# A helical minibinder on the sheet of a DUF503 protein

The binder covered a face of β-strands, and the loops beside them, on a DUF503 domain-containing protein from Actinomycetota. This surface mixes exposed hydrophobic side chains with serines and a glutamate.

Target sequence: MVLGLLELELHLPYCNSLKSKRKIVKSIIHKVRNRYNVSISEMDNNDLWQRTLIGISCVSKTENNVKNLFEKIEKEIFDTHLVNKIDKKISIFDSRI

Starting binder, 85 residues: MTKEELKKKVKEFLEKGTEYLKKALEGDEEGLELAKKEFIKLLKLLAKERGGELSEKDIEYFENLSKKEFALFFDSVVQYFKELS

Predicted structure:
């Protein structure tokens, strides 16, 4: 059993209200949650219109599966062209089940 | 232990952890510590079943998670074991 956590700090360059930010972030979260077997949420509920922190967690049999899944999710998020990456942090724990 | 005994213990740890995490999300700081303890017990059980041991470094990592980081990990583990049933 391999546990992965991906934290993405994102910039939303076209966002100009909290309402617009919440709509964009919610759309990303629902799309990822519906397409991938992962847990996903907004990690920081700050009032900055153009910034968000999204956390994504998954469990898989191998570290490669975790990394490949995270790469697919990142590509899908950035292919929207609604957000840019400010920072990325990956944490992996291998319980070797 | 048998496969059925292992499944039963895993379910118990996840059920207790869920209850404590729910309290933590409602603002109970002790609830987070208790949820982490149940999760670490689960990880120790799983490591022991494969002839291993959970390292002190791994224990420290999970003990130092924020509430939101821990909740994400815990939820994904719950979903993983639901898919195995």
């Amino acid at each position: 059993m391999v546990l992965g956590l991906l934290e993405l700090e994102l910039h939303l360059p076209y966002c100009n209200s909290l309402k617009s930010k919440r709509k964009i972030v919610k759309s990303i979260i629902h799309k990822v949650r519906n397409r991938y077997n992962v847990s996903i949420s907004e990690m920081d509920n700050n009032d900055l219109w153009q910034r968000t922190l999204i956390g994504i967690s998954c469990v898989s049999k191998t570290e490669n599966n975790v990394k490949n899944l995270f790469e697919k999710i990142e590509k899908e998020i950035f292919d929207t062209h609604l957000v840019n990456k400010i920072d990325k942090k990956i944490s992996i724990f291998d319980s070797r089940i | 232990m048998t496969k059925e005994e292992l499944k039963k213990k895993v379910k118990e740890f996840l059920e207790k952890g869920t209850e404590y995490l729910k309290k933590a999300l409602e603002g109970d700081e002790e609830g987070l510590e208790l949820a982490k303890k149940e999760f670490i017990k689960l990880l120790k059980l799983l490591a022991k079943e494969r002839g291993g041991e959970l390292s002190e470094k791994d224990i420290e990592y999970f003990e130092n998670l924020s509430k939101k980081e821990f909740a994400l990990f815990f939820d994904s583990v719950v979903q993983y074991f639901k898919e195995l049933s």

Binder helix 4 lay across the strands, from target E7 and M43 past L3, L5, S39 and S57 to M1 and V59. Helices 2 and 3 gathered around target F93 and the C-terminal tail. All structures and effects described here were computed, not measured in experiments. Each variant was made from, and compared with, the best design so far, called the reference. Edits always refer to binder residues.

## Helix 4 and its neighbours on the sheet

The combination F39E, R50W, F73N and E83H was predicted to be severely damaging, and the starting design remained the reference. No reliable binding arrangement emerged. Binder F73 had covered target L3, G4 and L5, while R50 and E83 had hydrogen-bonded to the target R96 backbone and N37. Putting polar groups beside target L3, which F39 also grazed, may have been costly, but the edits could not be separated.

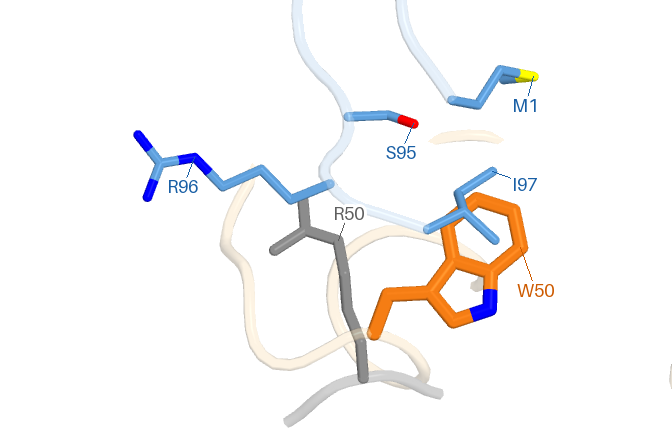
R50W overlaid on the earlier pose near target S95, R96 and I97, with the old side chain gray, the new one orange and target residues blue. Only one of the repeated predictions is pictured each time, with dashes for its possible hydrogen bonds; some don't hold up in repeat predictions, and the text doesn't count them.

F73M with S76A had a positive predicted effect and became the reference. Methionine kept the hydrophobic contact with target L3 and L5. Alanine gave up the serine's hydrogen bond to target S57 but still rested against S57 and C58. Binder L72 also gained contact with target I56 and S57, including a backbone hydrogen bond to S57, so the smaller side chains may have let the helix settle more closely.

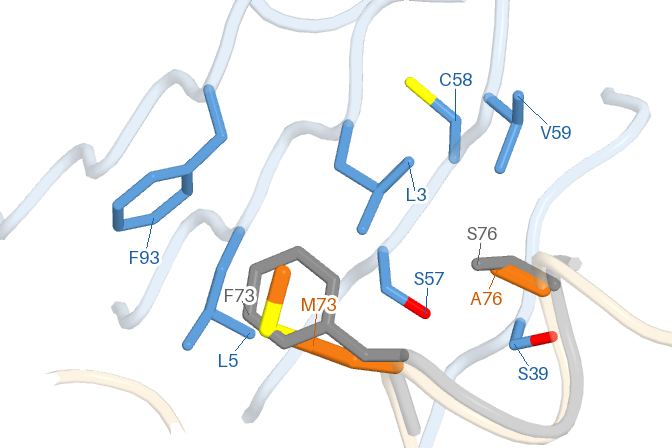
S76A and F73M with target L3, L5, S57 and C58.

The variant carrying F62M and D75I was predicted to bind far worse and was dropped. Binder F62 had bridged target L3 and F93, whereas methionine reached only F93. Isoleucine could not replace the hydrogen bond from D75 to target S39 and hardly met that residue. Either loss could have contributed.

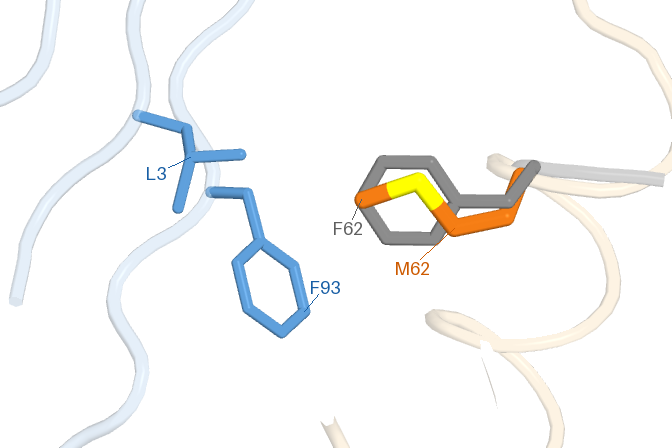
F62M with target L3 and F93.

For M73Q with V77I, the predicted effect was strongly negative, and neither edit was kept. The complex could not be modelled with confidence. Both original residues had touched target L3, and M73 also L5. An amide probably suits these leucines poorly, as with the earlier asparagine, though the larger isoleucine might also have crowded the site.

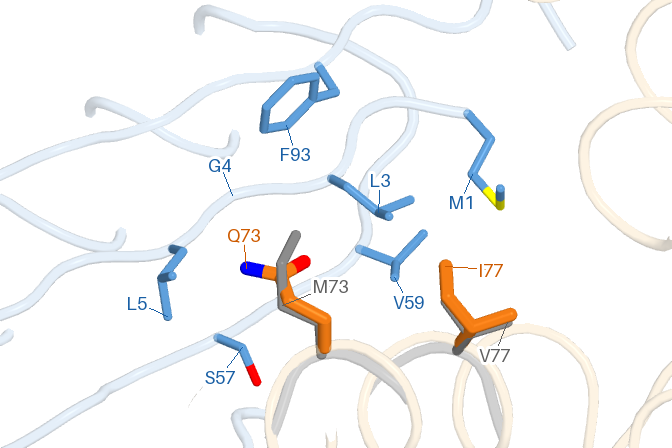
M73Q and V77I overlaid on the earlier pose near target L3 and L5.

Y61W and L72Q together were predicted to be very damaging and were discarded. Again the binder found no dependable placement. Binder Y61 had hydrogen-bonded to target S91 through a hydroxyl that tryptophan lacks. L72 had lain among target S39, I40, M43 and G55 to S57, where a glutamine would probably be buried at a cost.

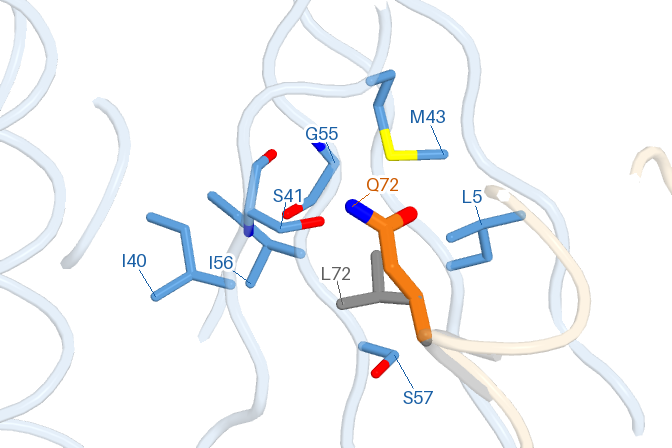
L72Q overlaid on the earlier pose near target I40, M43 and S57.

L65V with L72V was predicted to bind better, and both edits were carried forward. Binder position 65 had no lasting target contact either way. V72 kept target S39, I40, M43 and S57, let go of G55 and I56, and made its backbone hydrogen bond to S39 instead of S57. A compact hydrophobe may fit this spot well, although an indirect effect of V65 remained possible.

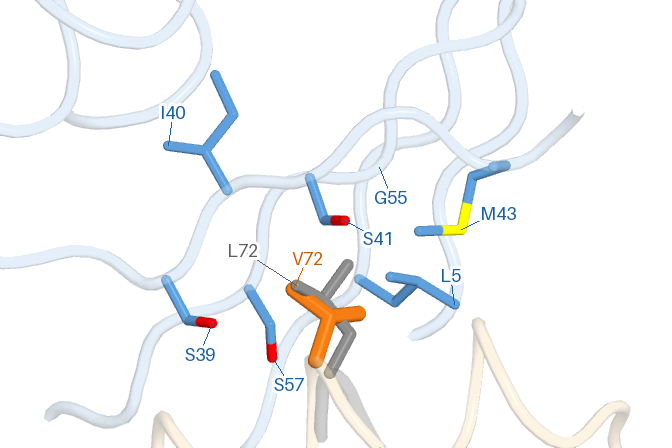
L72V with target S39, I40, M43 and S57.

## The acidic edge and the middle of helix 4

K68E alone had a large negative predicted effect and was not adopted. The lysine had leaned on target M43, and with glutamate no credible complex was obtained. Target M43 is flanked by E42 and D44, and binder E69 already sat close to target E7, so another negative charge plausibly added too much repulsion.

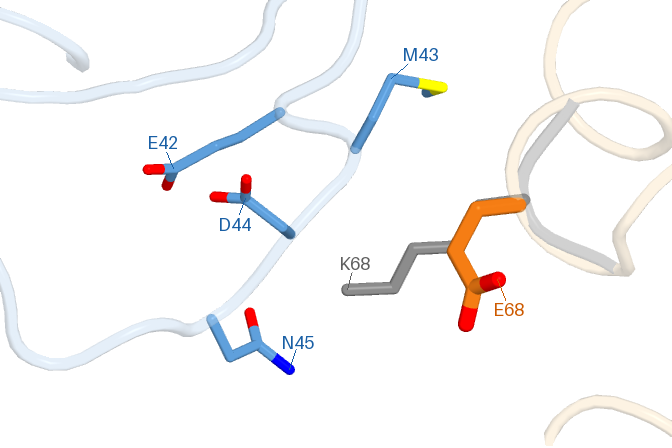
K68E overlaid on the earlier pose near target E42, M43 and D44.

With Y61H and A76S, the binder was predicted to bind much worse, leaving the reference unchanged. Histidine touched target F93, as the tyrosine did in this reference. Serine restored the hydrogen bond to target S57 and took over the backbone bond to S39, which binder V72 lost. The contacts offered no clear explanation, but the regained bond did not ensure a better design.

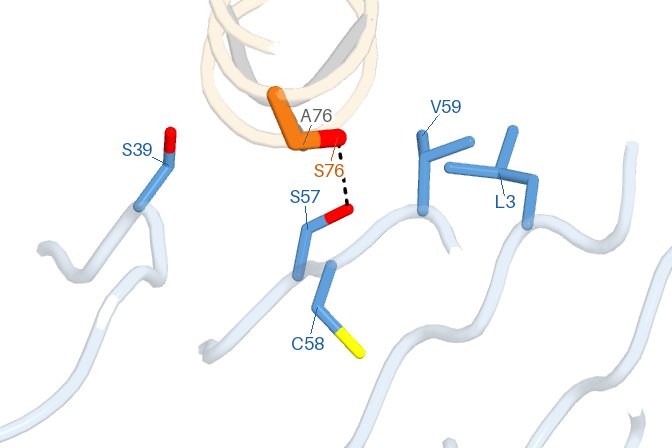
A76S with target S39, S57 and C58.

R50E, D58Q, K68E and E69Q were jointly predicted to be advantageous and gave the new reference. Binder R50 had by then only grazed target R96, whereas E50 lay against it and hydrogen-bonded to target S95 and the M1 backbone. Q58 made only light contacts. Q69 replaced the like-charge pairing with target E7 by a hydrogen bond, while touching L5 and M43. E68 contacted target M43 as lysine had. Removing the neighbouring charge at 69 may explain why K68E was now accommodated, though no edit was isolated as the cause of the gain.

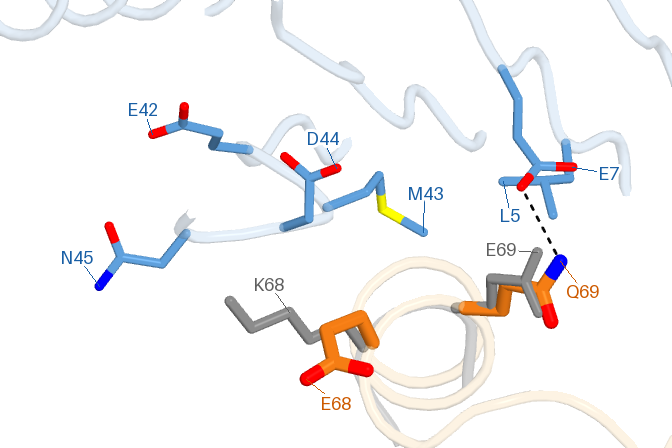
E69Q and K68E with target L5, E7 and M43.

A76Q was predicted to be highly damaging and was set aside. Alanine had sat against target S57 and C58, but glutamine met V59 instead and the binder shifted. Binder E50 lost its hydrogen bonds to target M1 and S95, and Q69 left M43. There appeared to be too little room under the helix for a long side chain.

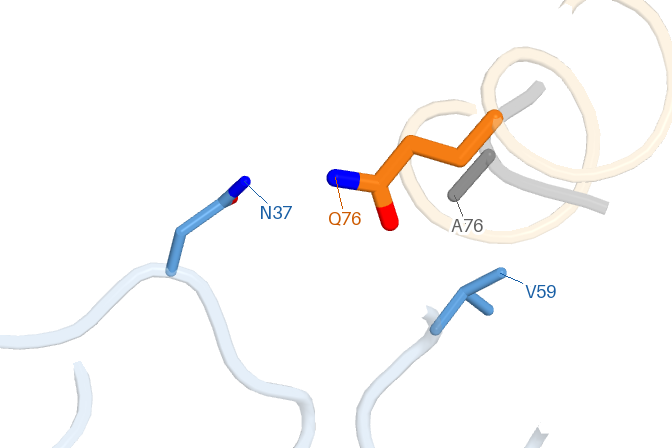
A76Q with target N37 and V59, the old binder laid onto the new pose.

D75E was predicted to be tolerated, with no gain, so aspartate stayed. The longer acid still touched target S39 but lost the hydrogen bond, while binder E50 gained a salt bridge to target R96. These changes may have offset each other.

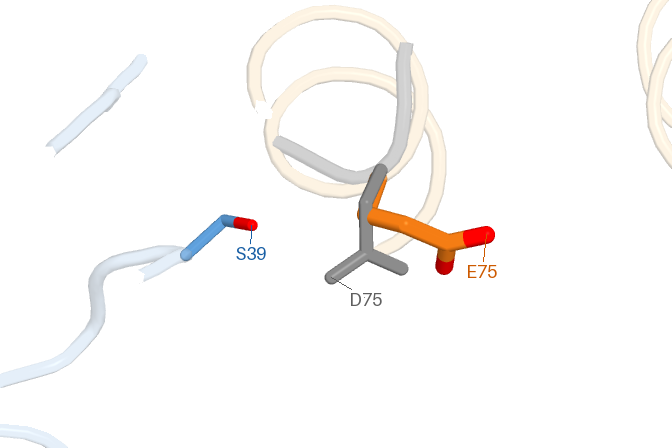
D75E with target S39.

## Around target F93 and the tail

The predicted effect of L54M was positive, and it entered the reference. Leucine had no persistent target contact in the preceding design, whereas methionine reached target F93. The binder loop also formed backbone-to-backbone hydrogen bonds, from G52 to target S95 and from E53 to target I97, and E50 shifted its side-chain contact from target R96 to S95. The longer, flexible side chain probably helped seat the loop along the tail.

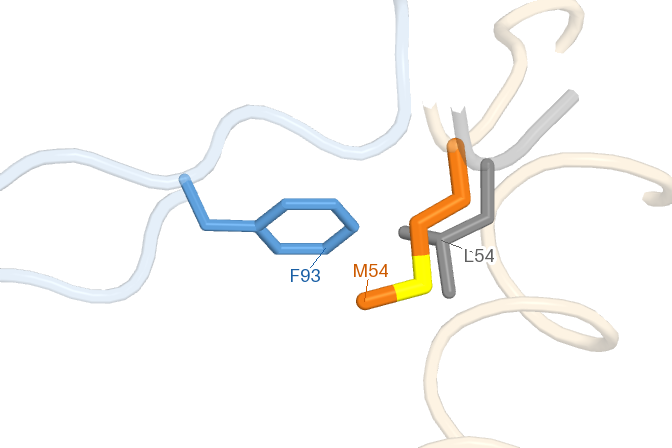
L54M with target F93.

A variant combining E50I, Q58W, V72Q and Q79L was predicted to bind far worse and was abandoned. It adopted a different pose. Binder I50 touched target F93 but lacked the hydrogen bonds of E50, and W58 moved from target F93 to the region of L5, E7 and M43. Neither Q72 nor L79 held a contact. The tryptophan's broad new contacts apparently did not repay the loss of the original arrangement.

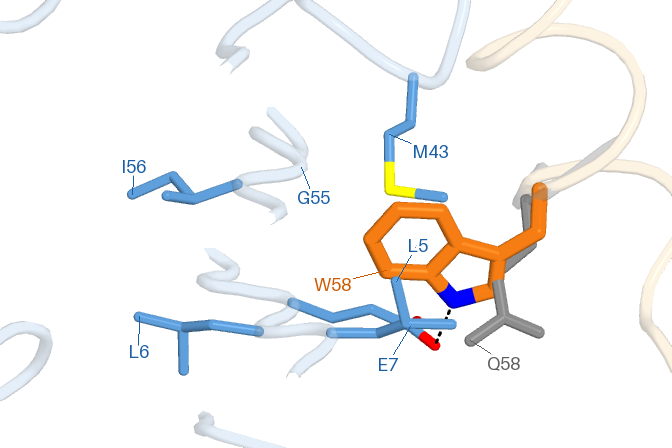
Q58W with target L5, E7 and M43, the old binder laid onto the new pose.

A47L had a negative predicted effect and was not retained. Alanine had only brushed target S95, while leucine reached F93, S95 and I97. However, binder E50 lost its hold on target M1 and S95, suggesting that the added bulk displaced more valuable polar contacts.

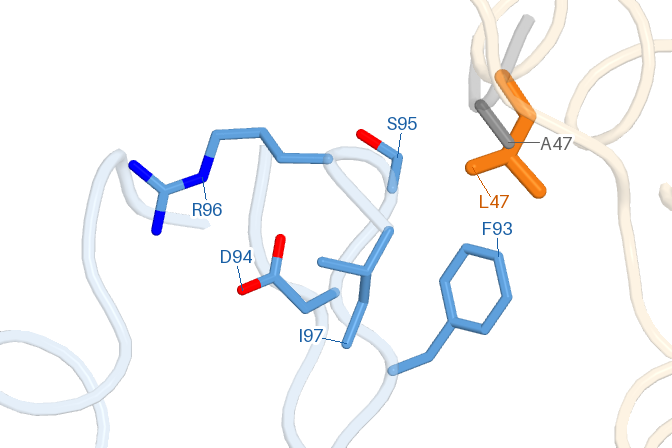
A47L with target F93, S95 and I97.

## Helix 4 and the rim of the interface

E68Y, V72I, Y80W and F81L were predicted to be neutral as a set, and the reference stood. Binder Y68 still met target M43, and W80 still covered M1 and V59. I72 kept the backbone bond to target S39 and exchanged I40 for G55 and I56. L81 lost the phenylalanine's contact with target M1. Most of the hydrophobic coverage survived, which may explain the tolerance.

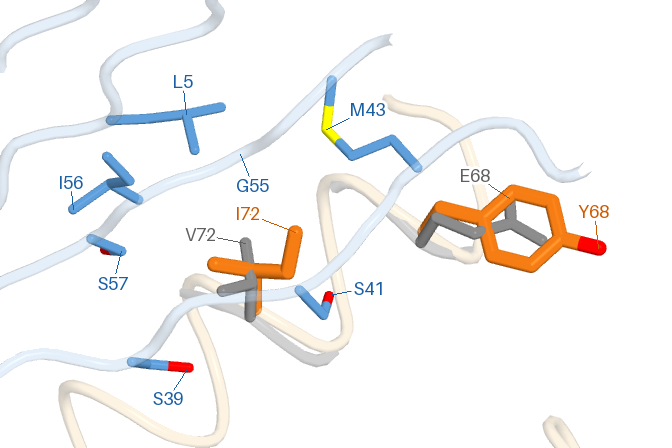
V72I and E68Y with target S39, M43 and S57.

Predicted binding changed little with L46V, E50D, E63R and L84Q, and none was carried forward. Binder V46 still touched target M1, and D50 preserved the hydrogen bonds to the M1 backbone and S95, so a shorter acid seemed to serve. Positions 63 and 84 had no steady partner on the target.

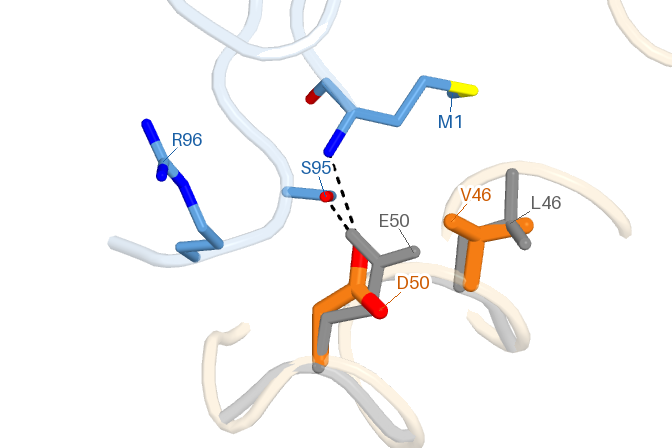
E50D and L46V with target M1, S95 and R96.

Q79N made no appreciable predicted difference and was left out. Both amides only skimmed the target around S39. The backbone hydrogen bond to that serine passed from binder V72 to A76, apparently an even trade.

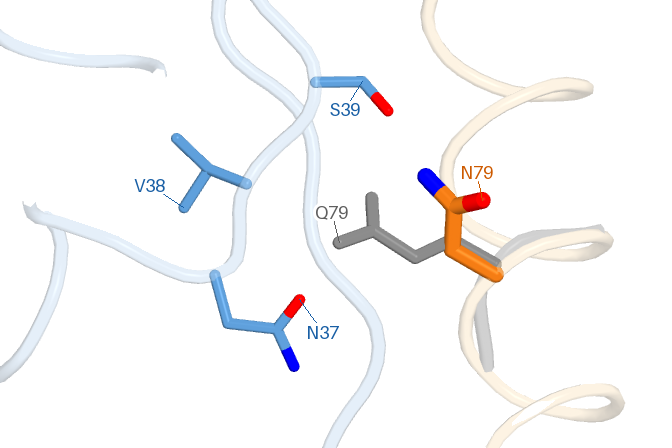
Q79N with target N37, V38 and S39.

T2S with K57E was predicted to be tolerated without benefit, so the reference was kept. Neither position engaged the target before or after the edit.

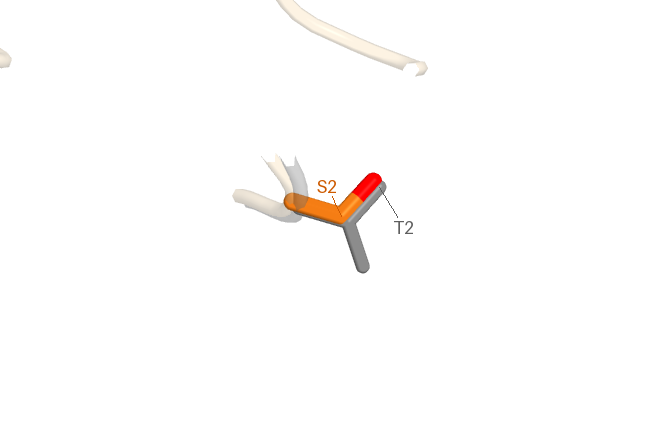
T2S, with no target residue close enough to be drawn.

## What the surface favors

The best design was the reference established by L54M. It carried R50E, L54M, D58Q, L65V, K68E, E69Q, L72V, F73M and S76A, had a confidently modelled interface, and was predicted to bind far better than the start.

Final binder: MTKEELKKKVKEFLEKGTEYLKKALEGDEEGLELAKKEFIKLLKLLAKEEGGEMSEKQIEYFENVSKEQFAVMFDAVVQYFKELS

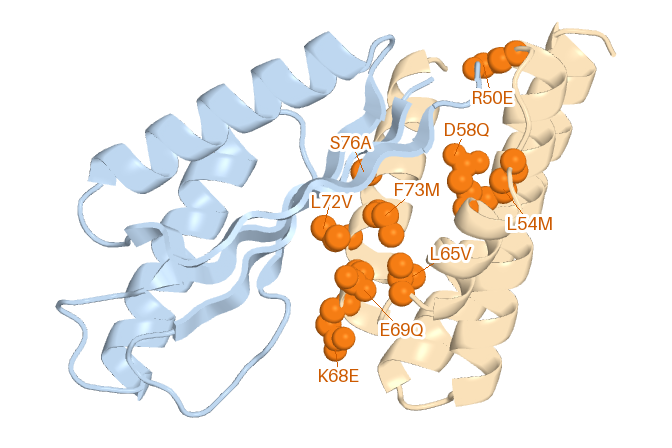
The final complex, with the target pale blue, the binder pale orange and side chains that differ from the start as orange spheres.

The predictions favor a close-fitting, nonpolar underside on binder helix 4: valine or isoleucine at 72 near target S39 and M43, methionine at 73 and valine at 77 over target L3, and alanine at 76 against target S57 and C58. An aromatic residue at binder 80 covered target M1 and V59. Around target F93, they favor methionine at binder 54 and keeping F62, which also reached target L3.

At the edges, the favored designs had a neutral amide at binder 69 facing target E7, an acid at 75 beside target S39, and an acid at 50 bonding to target S95 and the M1 backbone. Tyrosine at 61 could hydrogen-bond to target S91.

The predictions argue against bulk at binder 47 or 76, and against acids at both 68 and 69. Amides at 72 or 73 also appear best avoided, although they were only tried alongside other edits.